# Side-chain replacements in a nanobody against an AsnC family regulator

The target is an AsnC family transcriptional regulator from Actinomycetota.

Target sequence: MIKAYILVQTEVGAAGQVTETVRSLPGVRSAEIVAGPYDAIVVAEAPTVQSLGREVIAAVQEVPRITRTTTCTVVEF

Starting nanobody: QVQLVESGGGLVQAGGSLRLSCAASGFEGFFLLTGWYRQAPGKQRELVAAIILRKDPSYGDSVKGRFTISRGNAKNTVYLQMNSLSVEDTAVYYCARGTRLRTFKPEEEQYAYWGQGTQVTVSS

Predicted complex (target, then binder):
Amino acid sequence: MIKAYILVQTEVGAAGQVTETVRSLPGVRSAEIVAGPYDAIVVAEAPTVQSLGREVIAAVQEVPRITRTTTCTVVEF
Amino acid sequence: QVQLVESGGGLVQAGGSLRLSCAASGFEGFFLLTGWYRQAPGKQRELVAAIILRKDPSYGDSVKGRFTISRGNAKNTVYLQMNSLSVEDTAVYYCARGTRLRTFKPEEEQYAYWGQGTQVTVSS
């Protein structure tokens, strides 16, 4: 399994609704509201790098009221 | 709680058009899956059209090119435009919506909410 952290910025006041919706998507392990330069952090996983990007990350980006996402893929040596 | 109400069904001549509407109430989140299904007498319920997230719609083979699913400007409203209707389109049409996805496909098991259905009858 490939793992990533998705750093999410939302419209003002939307973090609760956004995280609830994101938790309902395939490949999302968790979504939490945070304080700081981002409004939520999402933990995502998929069998391949291709499915992570094309399916899971793309689906997160389609959630209403998200304004920006930044994805940090976990690497292991 | 969550209620889906279809409207716009009725009797229409072959070759004609109808526009079905589906309104949702009692839900404050986002529907991840929206579909139209139909069931003719003695047949299994079949997919007509579906939208998953904000992706391009998918259609059943028998309605492709003739039917169009779309979202309305009003919150939680969805339409099915049905053109070039034939007798084979006679069925009860159901609106269905889901709030959780297990896959990125419009699988029938993922629809948590179903409307009561609206009858469409196409006369020759």

Every statement about binding rests on a prediction, and structures and outcomes alike are computed rather than measured.

Step 1. With L101I, the nanobody is expected to be a much weaker binder. Its Leu101, in CDR3, lies against target Pro26 and shares a main-chain hydrogen bond with target Ser24. The isoleucine variant cannot be placed reliably on the target. Since the side chains are isomers, shape is the likely cause: branching next to the backbone may disturb this close approach. The starting design remains the current lead.

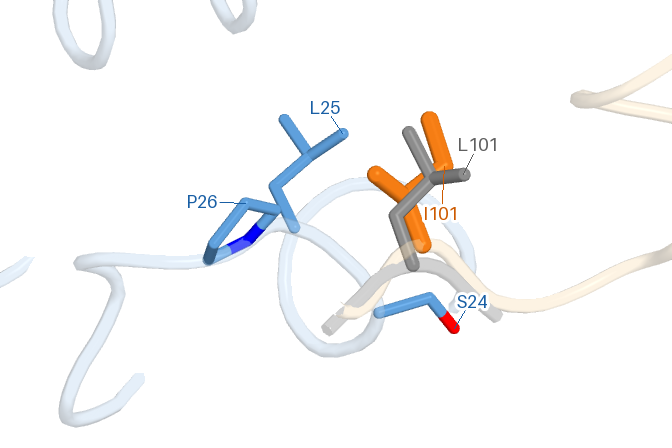
L101I beside target Ser24, Leu25 and Pro26, with the old side chain in gray, the new one in orange and the target's residues in blue. Only one of the repeated predictions is pictured each time, with dashes for its possible hydrogen bonds; the description keeps to bonds found in a majority of the models.

Step 2. L53I+Y111F improves the modelled interface and gives a new lead. In CDR2, Ile53 meets target Leu25, Ala59 and Glu62, as leucine did, while CDR3 position 111 has no lasting contact before or after. Binder Leu32 now reaches target Thr21, and binder Arg54 reaches target Pro64 but loses its backbone hydrogen bond to Glu62. Subtle repacking may explain the gain, though neither replacement can be credited alone.

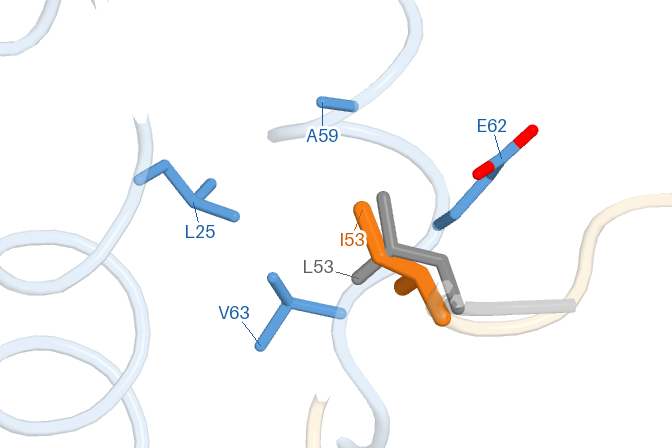
L53I with target Leu25, Ala59, Glu62 and Val63.

Step 3. L32P+T34V+I53L is predicted to be neutral. In CDR1, Leu32 covers target Thr21, Ser24 and Leu25, whereas proline only grazes Ser24, and position 34 stays out of steady contact. Leucine at binder position 53 keeps the same partners, and the backbone hydrogen bond from binder Arg54 to target Glu62 returns. Losses and gains may cancel, and the current lead is kept.

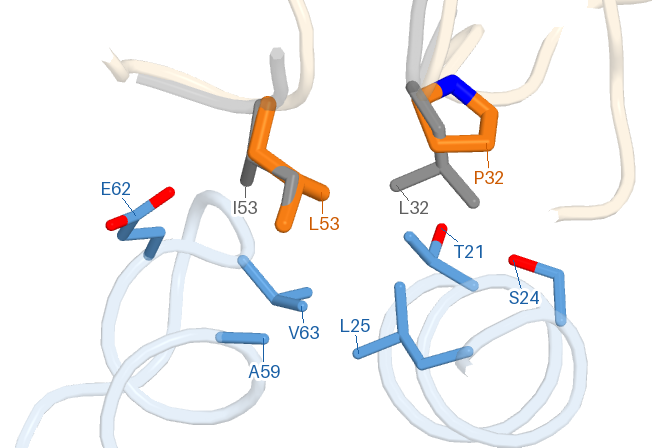
I53L and L32P with target Thr21, Ser24, Leu25, Ala59 and Glu62.

Step 4. Under F30V+L101N+T103H, the modelled interface deteriorates sharply, leaving no dependable binding geometry. In the current lead, Phe30 rests on target Thr21 and Pro64, Leu101 rests on target Pro26, and Thr103 brushes that same proline. The smaller valine and the polar asparagine could each remove useful nonpolar surface, but the effects of the three replacements cannot be separated.

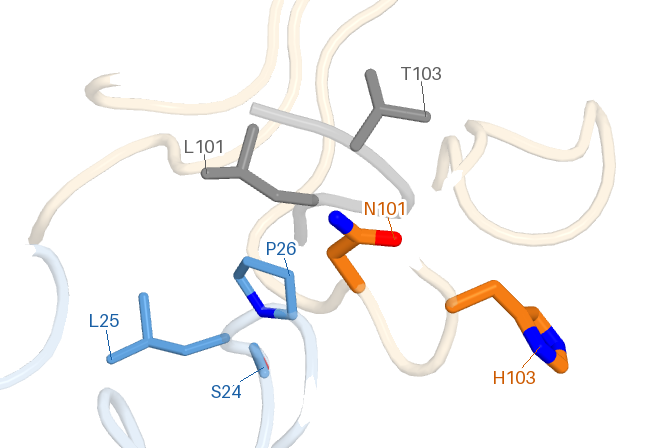
L101N and T103H near target Ser24, Leu25 and Pro26.

Step 5. T34V+R102H+A112N is predicted to be beneficial, and all three are carried forward. His102 in CDR3 only skims target Pro26, like the arginine before it, and binder positions 34 and 112 have no persistent partner on the target in either form. The contacts do not explain the improvement, though an indirect effect on loop conformation is possible.

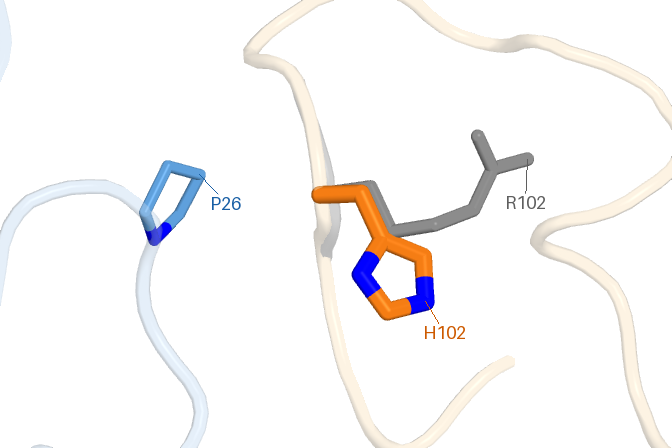
R102H next to target Pro26.

Step 6. With R54P+L101K, the modelled interaction gets much weaker. Binder Arg54 lies against target Glu62 and Pro64 in the current lead, but the variant's placement is too uncertain to assign new contacts. Proline restricts the CDR2 backbone and removes its amide hydrogen, while lysine brings a charge to the nonpolar contact with target Pro26. Either could be responsible.

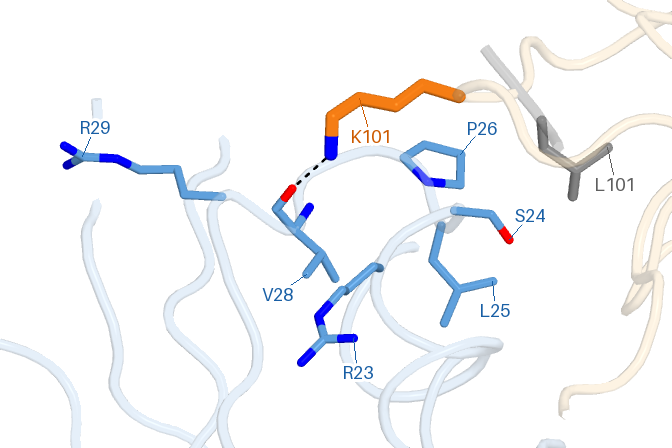
L101K among target Arg23, Ser24, Leu25, Pro26, Val28 and Arg29.

Step 7. The single replacement I53S is predicted to be strongly deleterious. Binder Ile53 spans the gap from Leu25 in a target loop to Ala59 and Glu62 on a target helix. Serine loses Leu25 and scarcely reaches the helix. This patch appears to need a hydrocarbon side chain of some bulk, for which a short, hydroxyl-bearing one is a poor substitute.

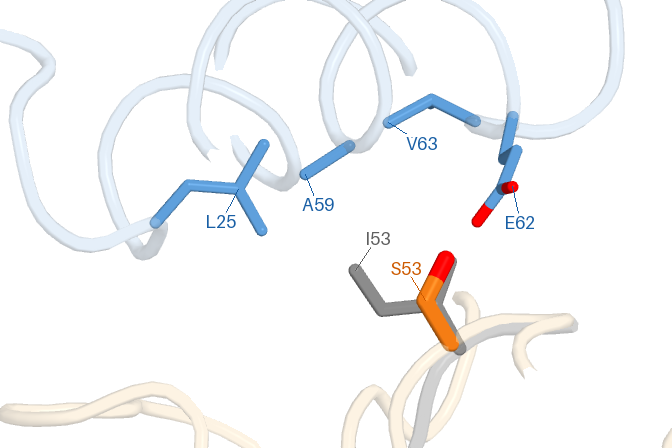
I53S facing target Leu25, Ala59, Glu62 and Val63.

Step 8. The R54Y+T99Q+T103K variant is expected to be a far weaker binder, and no trustworthy arrangement of its complex emerges. A rigid ring replaces the flexible arginine beside target Glu62 and Pro64. Longer side chains also replace the CDR3 threonines, which lightly touch target Ser24 and Pro26. Crowding is plausible in either binder loop, but this step cannot locate the damage.

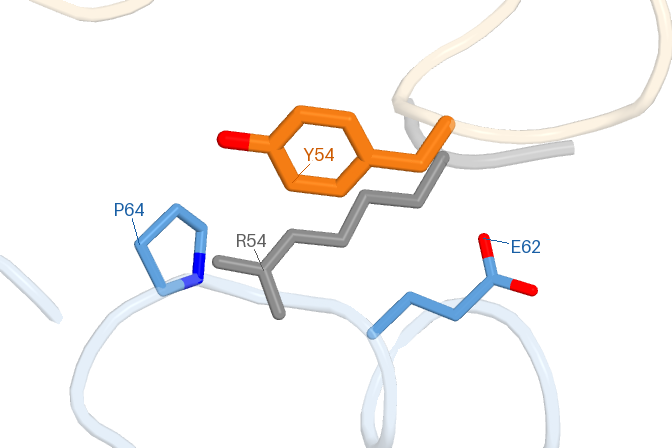
R54Y beside target Glu62 and Pro64.

Step 9. On making I53N+F104Y, the modelled interface deteriorates. Binder Asn53 forms a hydrogen bond to the backbone of target Ala59 but gives up the packing against Leu25 and Ala59. In CDR3, Phe104 sits on target Pro26, Glu55, Val56 and Ala59; tyrosine loses Val56 and adds a hydrogen bond to the Pro26 backbone. The salt bridge from binder Lys55 to target Glu62 also disappears. The new hydrogen bonds apparently fail to repay these losses, perhaps because polar groups must shed water to form them.

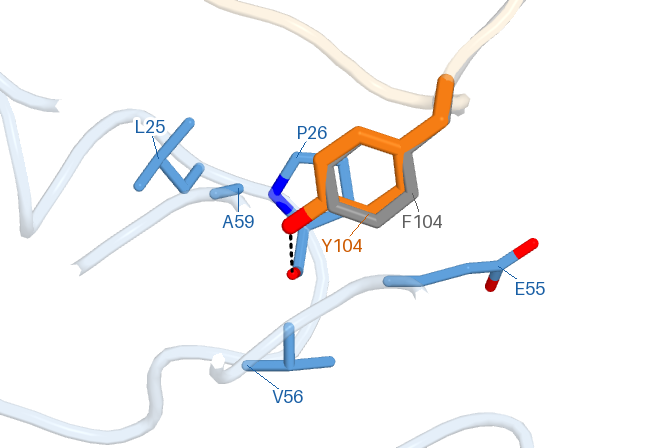
F104Y with target Leu25, Pro26, Glu55, Val56 and Ala59.

Step 10. I53W+R54Y+L101V makes the modelled interaction much weaker, and its contacts cannot be read with confidence. Tryptophan may be too large for the space that isoleucine occupies between target Leu25 and Ala59. Valine at binder position 101 branches next to the backbone, like the isoleucine of step 1, and Tyr54 recurs from step 8. Any of these might contribute.

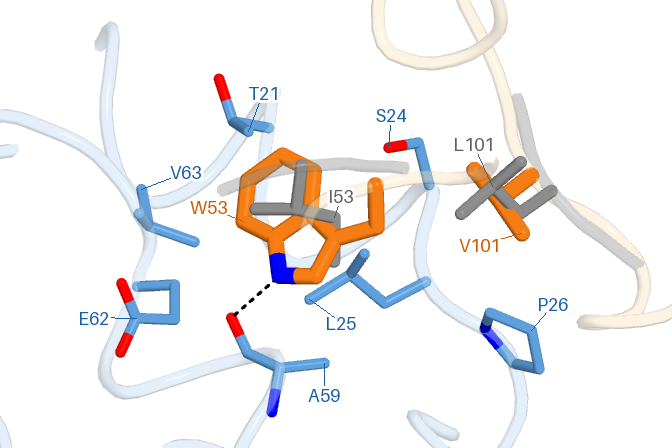
I53W and L101V with target Thr21, Ser24, Leu25, Pro26, Ala59 and Glu62.

Step 11. I53L+F104W is predicted to be deleterious. Both binder positions keep their partners, and the indole of Trp104 adds a hydrogen bond to target Glu55. Further hydrogen bonds link binder Arg54 to target Glu62 and binder Thr99 to target Ser24. However, the packing gained in step 2, of binder Leu32 on target Thr21 and binder Arg54 on target Pro64, is lost. That packing may matter more than the added bonds, although the blame cannot be put on either replacement alone.

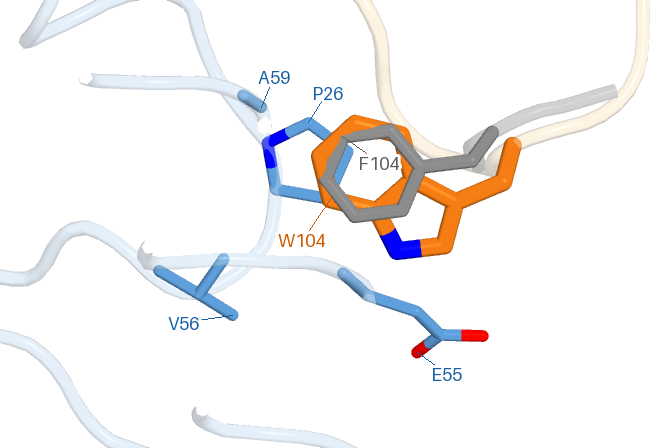
F104W against target Pro26, Glu55, Val56 and Ala59.

Step 12. With K55S+L101Q, the modelled interface deteriorates severely, and the nanobody has no well-defined position on the target. Serine cannot reproduce the salt bridge between binder Lys55 and target Glu62, and glutamine puts a polar amide where leucine meets target Pro26. The result fits the earlier sensitivity of binder position 101, though the lost charge may also count.

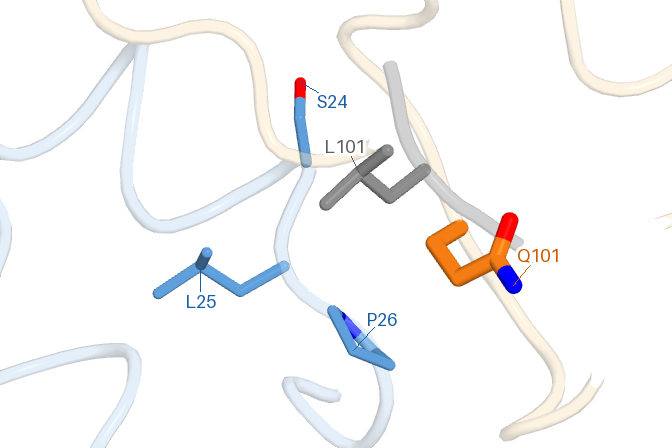
L101Q beside target Ser24, Leu25 and Pro26.

Step 13. Carrying L32P alone, the design is expected to be a weaker binder. Proline loses target Thr21 and retains only glancing contact with Ser24 and Leu25, which suggests that leucine's reach is useful. The same replacement belongs to a neutral combination in step 3, where the accompanying changes or the different background may mask its cost.

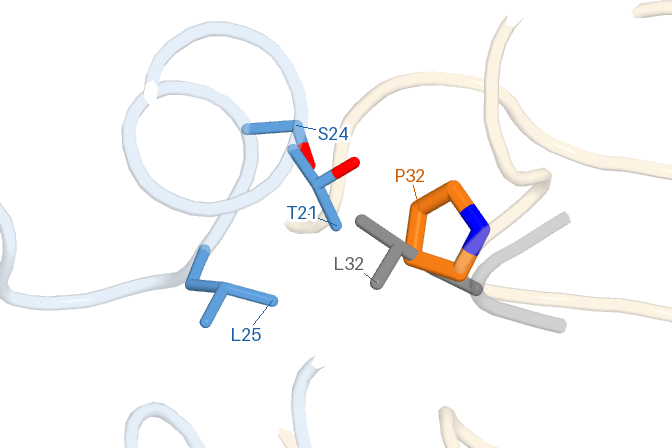
L32P near target Thr21, Ser24 and Leu25.

Step 14. R54Y by itself is predicted to be strongly deleterious. Tyrosine stays against target Glu62 and forms a backbone hydrogen bond to it, but contact with target Pro64 is lost, as is the salt bridge from binder Lys55 to Glu62. The ring may fit poorly here and displace its neighbour. This replacement could therefore account for much of the decline in steps 8 and 10.

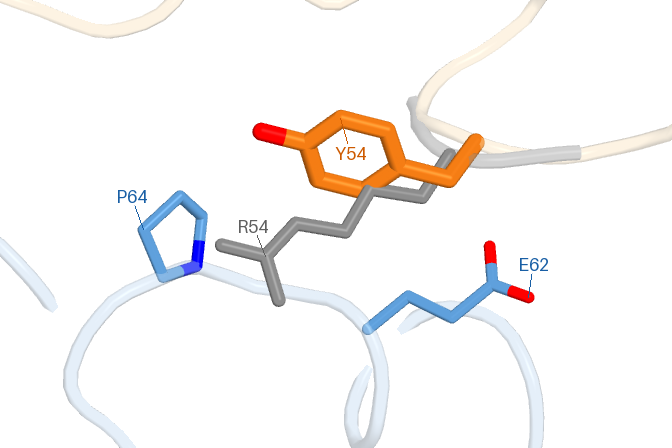
R54Y with target Glu62 and Pro64.

Step 15. With D56R, the modelled interaction gets stronger, and the variant becomes the current lead. Asp56 in CDR2 has no stable contact, whereas arginine lies along target Glu62 and forms a salt bridge with it. Binder Arg54 trades its packing on Glu62 for hydrogen bonds to that residue, and binder Lys55 trades its salt bridge for a backbone hydrogen bond. Binder Phe104 slips off target Val56. The gain probably comes from exchanging a negative charge near the glutamate for a positive one on a side chain long enough to reach it.

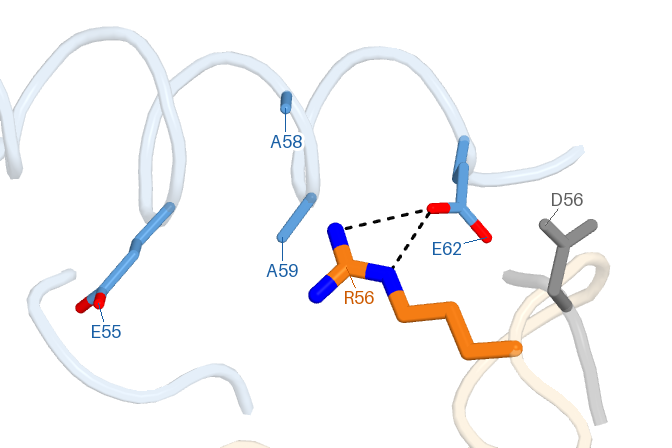
D56R facing target Glu55, Ala58, Ala59 and Glu62.

Step 16. R54V+K55R+S58D leaves the modelled interface about as good as before, so the current lead stands. Binder Val54 and Arg55 retain the backbone hydrogen bonds to target Glu62 and both pack against it. Valine lacks arginine's side-chain hydrogen bond but reaches target Pro64. Binder Arg56 loses its packing while keeping its salt bridge, and position 58 has no regular contact either way. Arginine at 54 thus seems dispensable in this setting, perhaps because the main chain does much of the work.

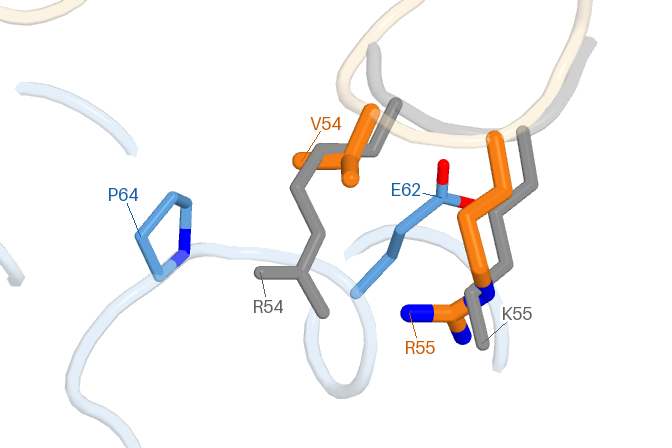
R54V and K55R beside target Glu62 and Pro64.

Step 17. R54V+K55R+F104W is predicted to be neutral and is not carried forward. The CDR2 replacements make the same contacts as in step 16, while binder Trp104 adds contact with target Val56 and a hydrogen bond to target Glu55. Meanwhile, binder Ile53 loses target Leu25, and binder Arg56 no longer packs against target Glu62. As in step 11, a design containing the larger ring gains some contacts and sheds others, with no predicted advantage.

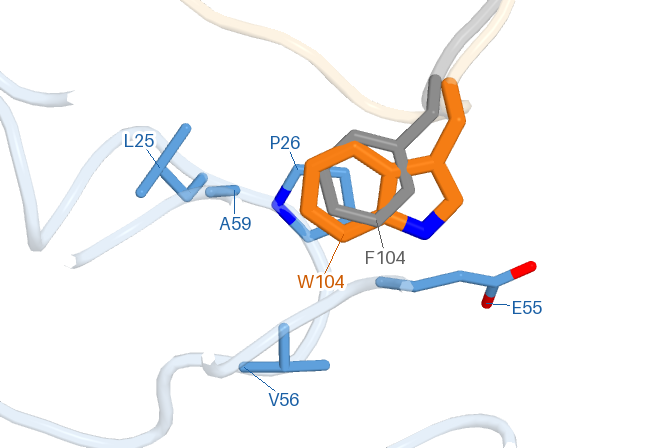
F104W among target Leu25, Pro26, Glu55, Val56 and Ala59.

The best design overall is the lead from step 15, which carries T34V+L53I+D56R+R102H+Y111F+A112N. Its interface is predicted with confidence, and it is expected to be a much stronger binder than the starting nanobody.

Final sequence: QVQLVESGGGLVQAGGSLRLSCAASGFEGFFLLVGWYRQAPGKQRELVAAIIIRKRPSYGDSVKGRFTISRGNAKNTVYLQMNSLSVEDTAVYYCARGTRLHTFKPEEEQFNYWGQGTQVTVSS

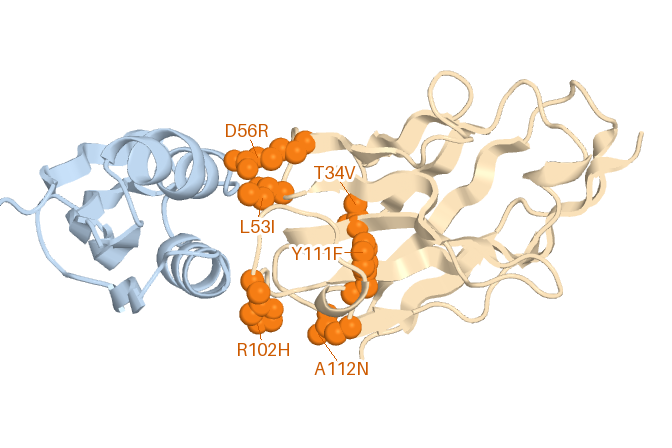
The whole final complex, with the target in pale blue, the binder in pale orange and the side chains that differ from the start as orange spheres.

Against this target, the predictions favor closely fitted nonpolar side chains around its Leu25 and Pro26 loop and the adjoining helices. On the binder, these are leucine at 32, a medium-sized aliphatic residue such as isoleucine at 53, phenylalanine at 104 and especially leucine at 101, whose backbone also pairs with target Ser24. Every design that alters Leu101 is predicted to be far weaker, although only isoleucine is tested alone. Binder Glu28, Phe30 and Arg100 extend the interface to target Gln17, Thr21, Arg23, Ser24 and Pro64, but no step isolates their preferences.

At target Glu62, the predictions favor backbone hydrogen bonds from binder positions 54 and 55 together with a salt bridge from arginine at 56. With that arginine present, valine and arginine at 54 and 55 serve about as well as arginine and lysine. The models argue against tyrosine at 54, proline at 32 and small polar residues at 53, and show no benefit from combinations that enlarge the ring at 104. Above all, they favor preserving the nonpolar fit over exchanging it for extra hydrogen bonds.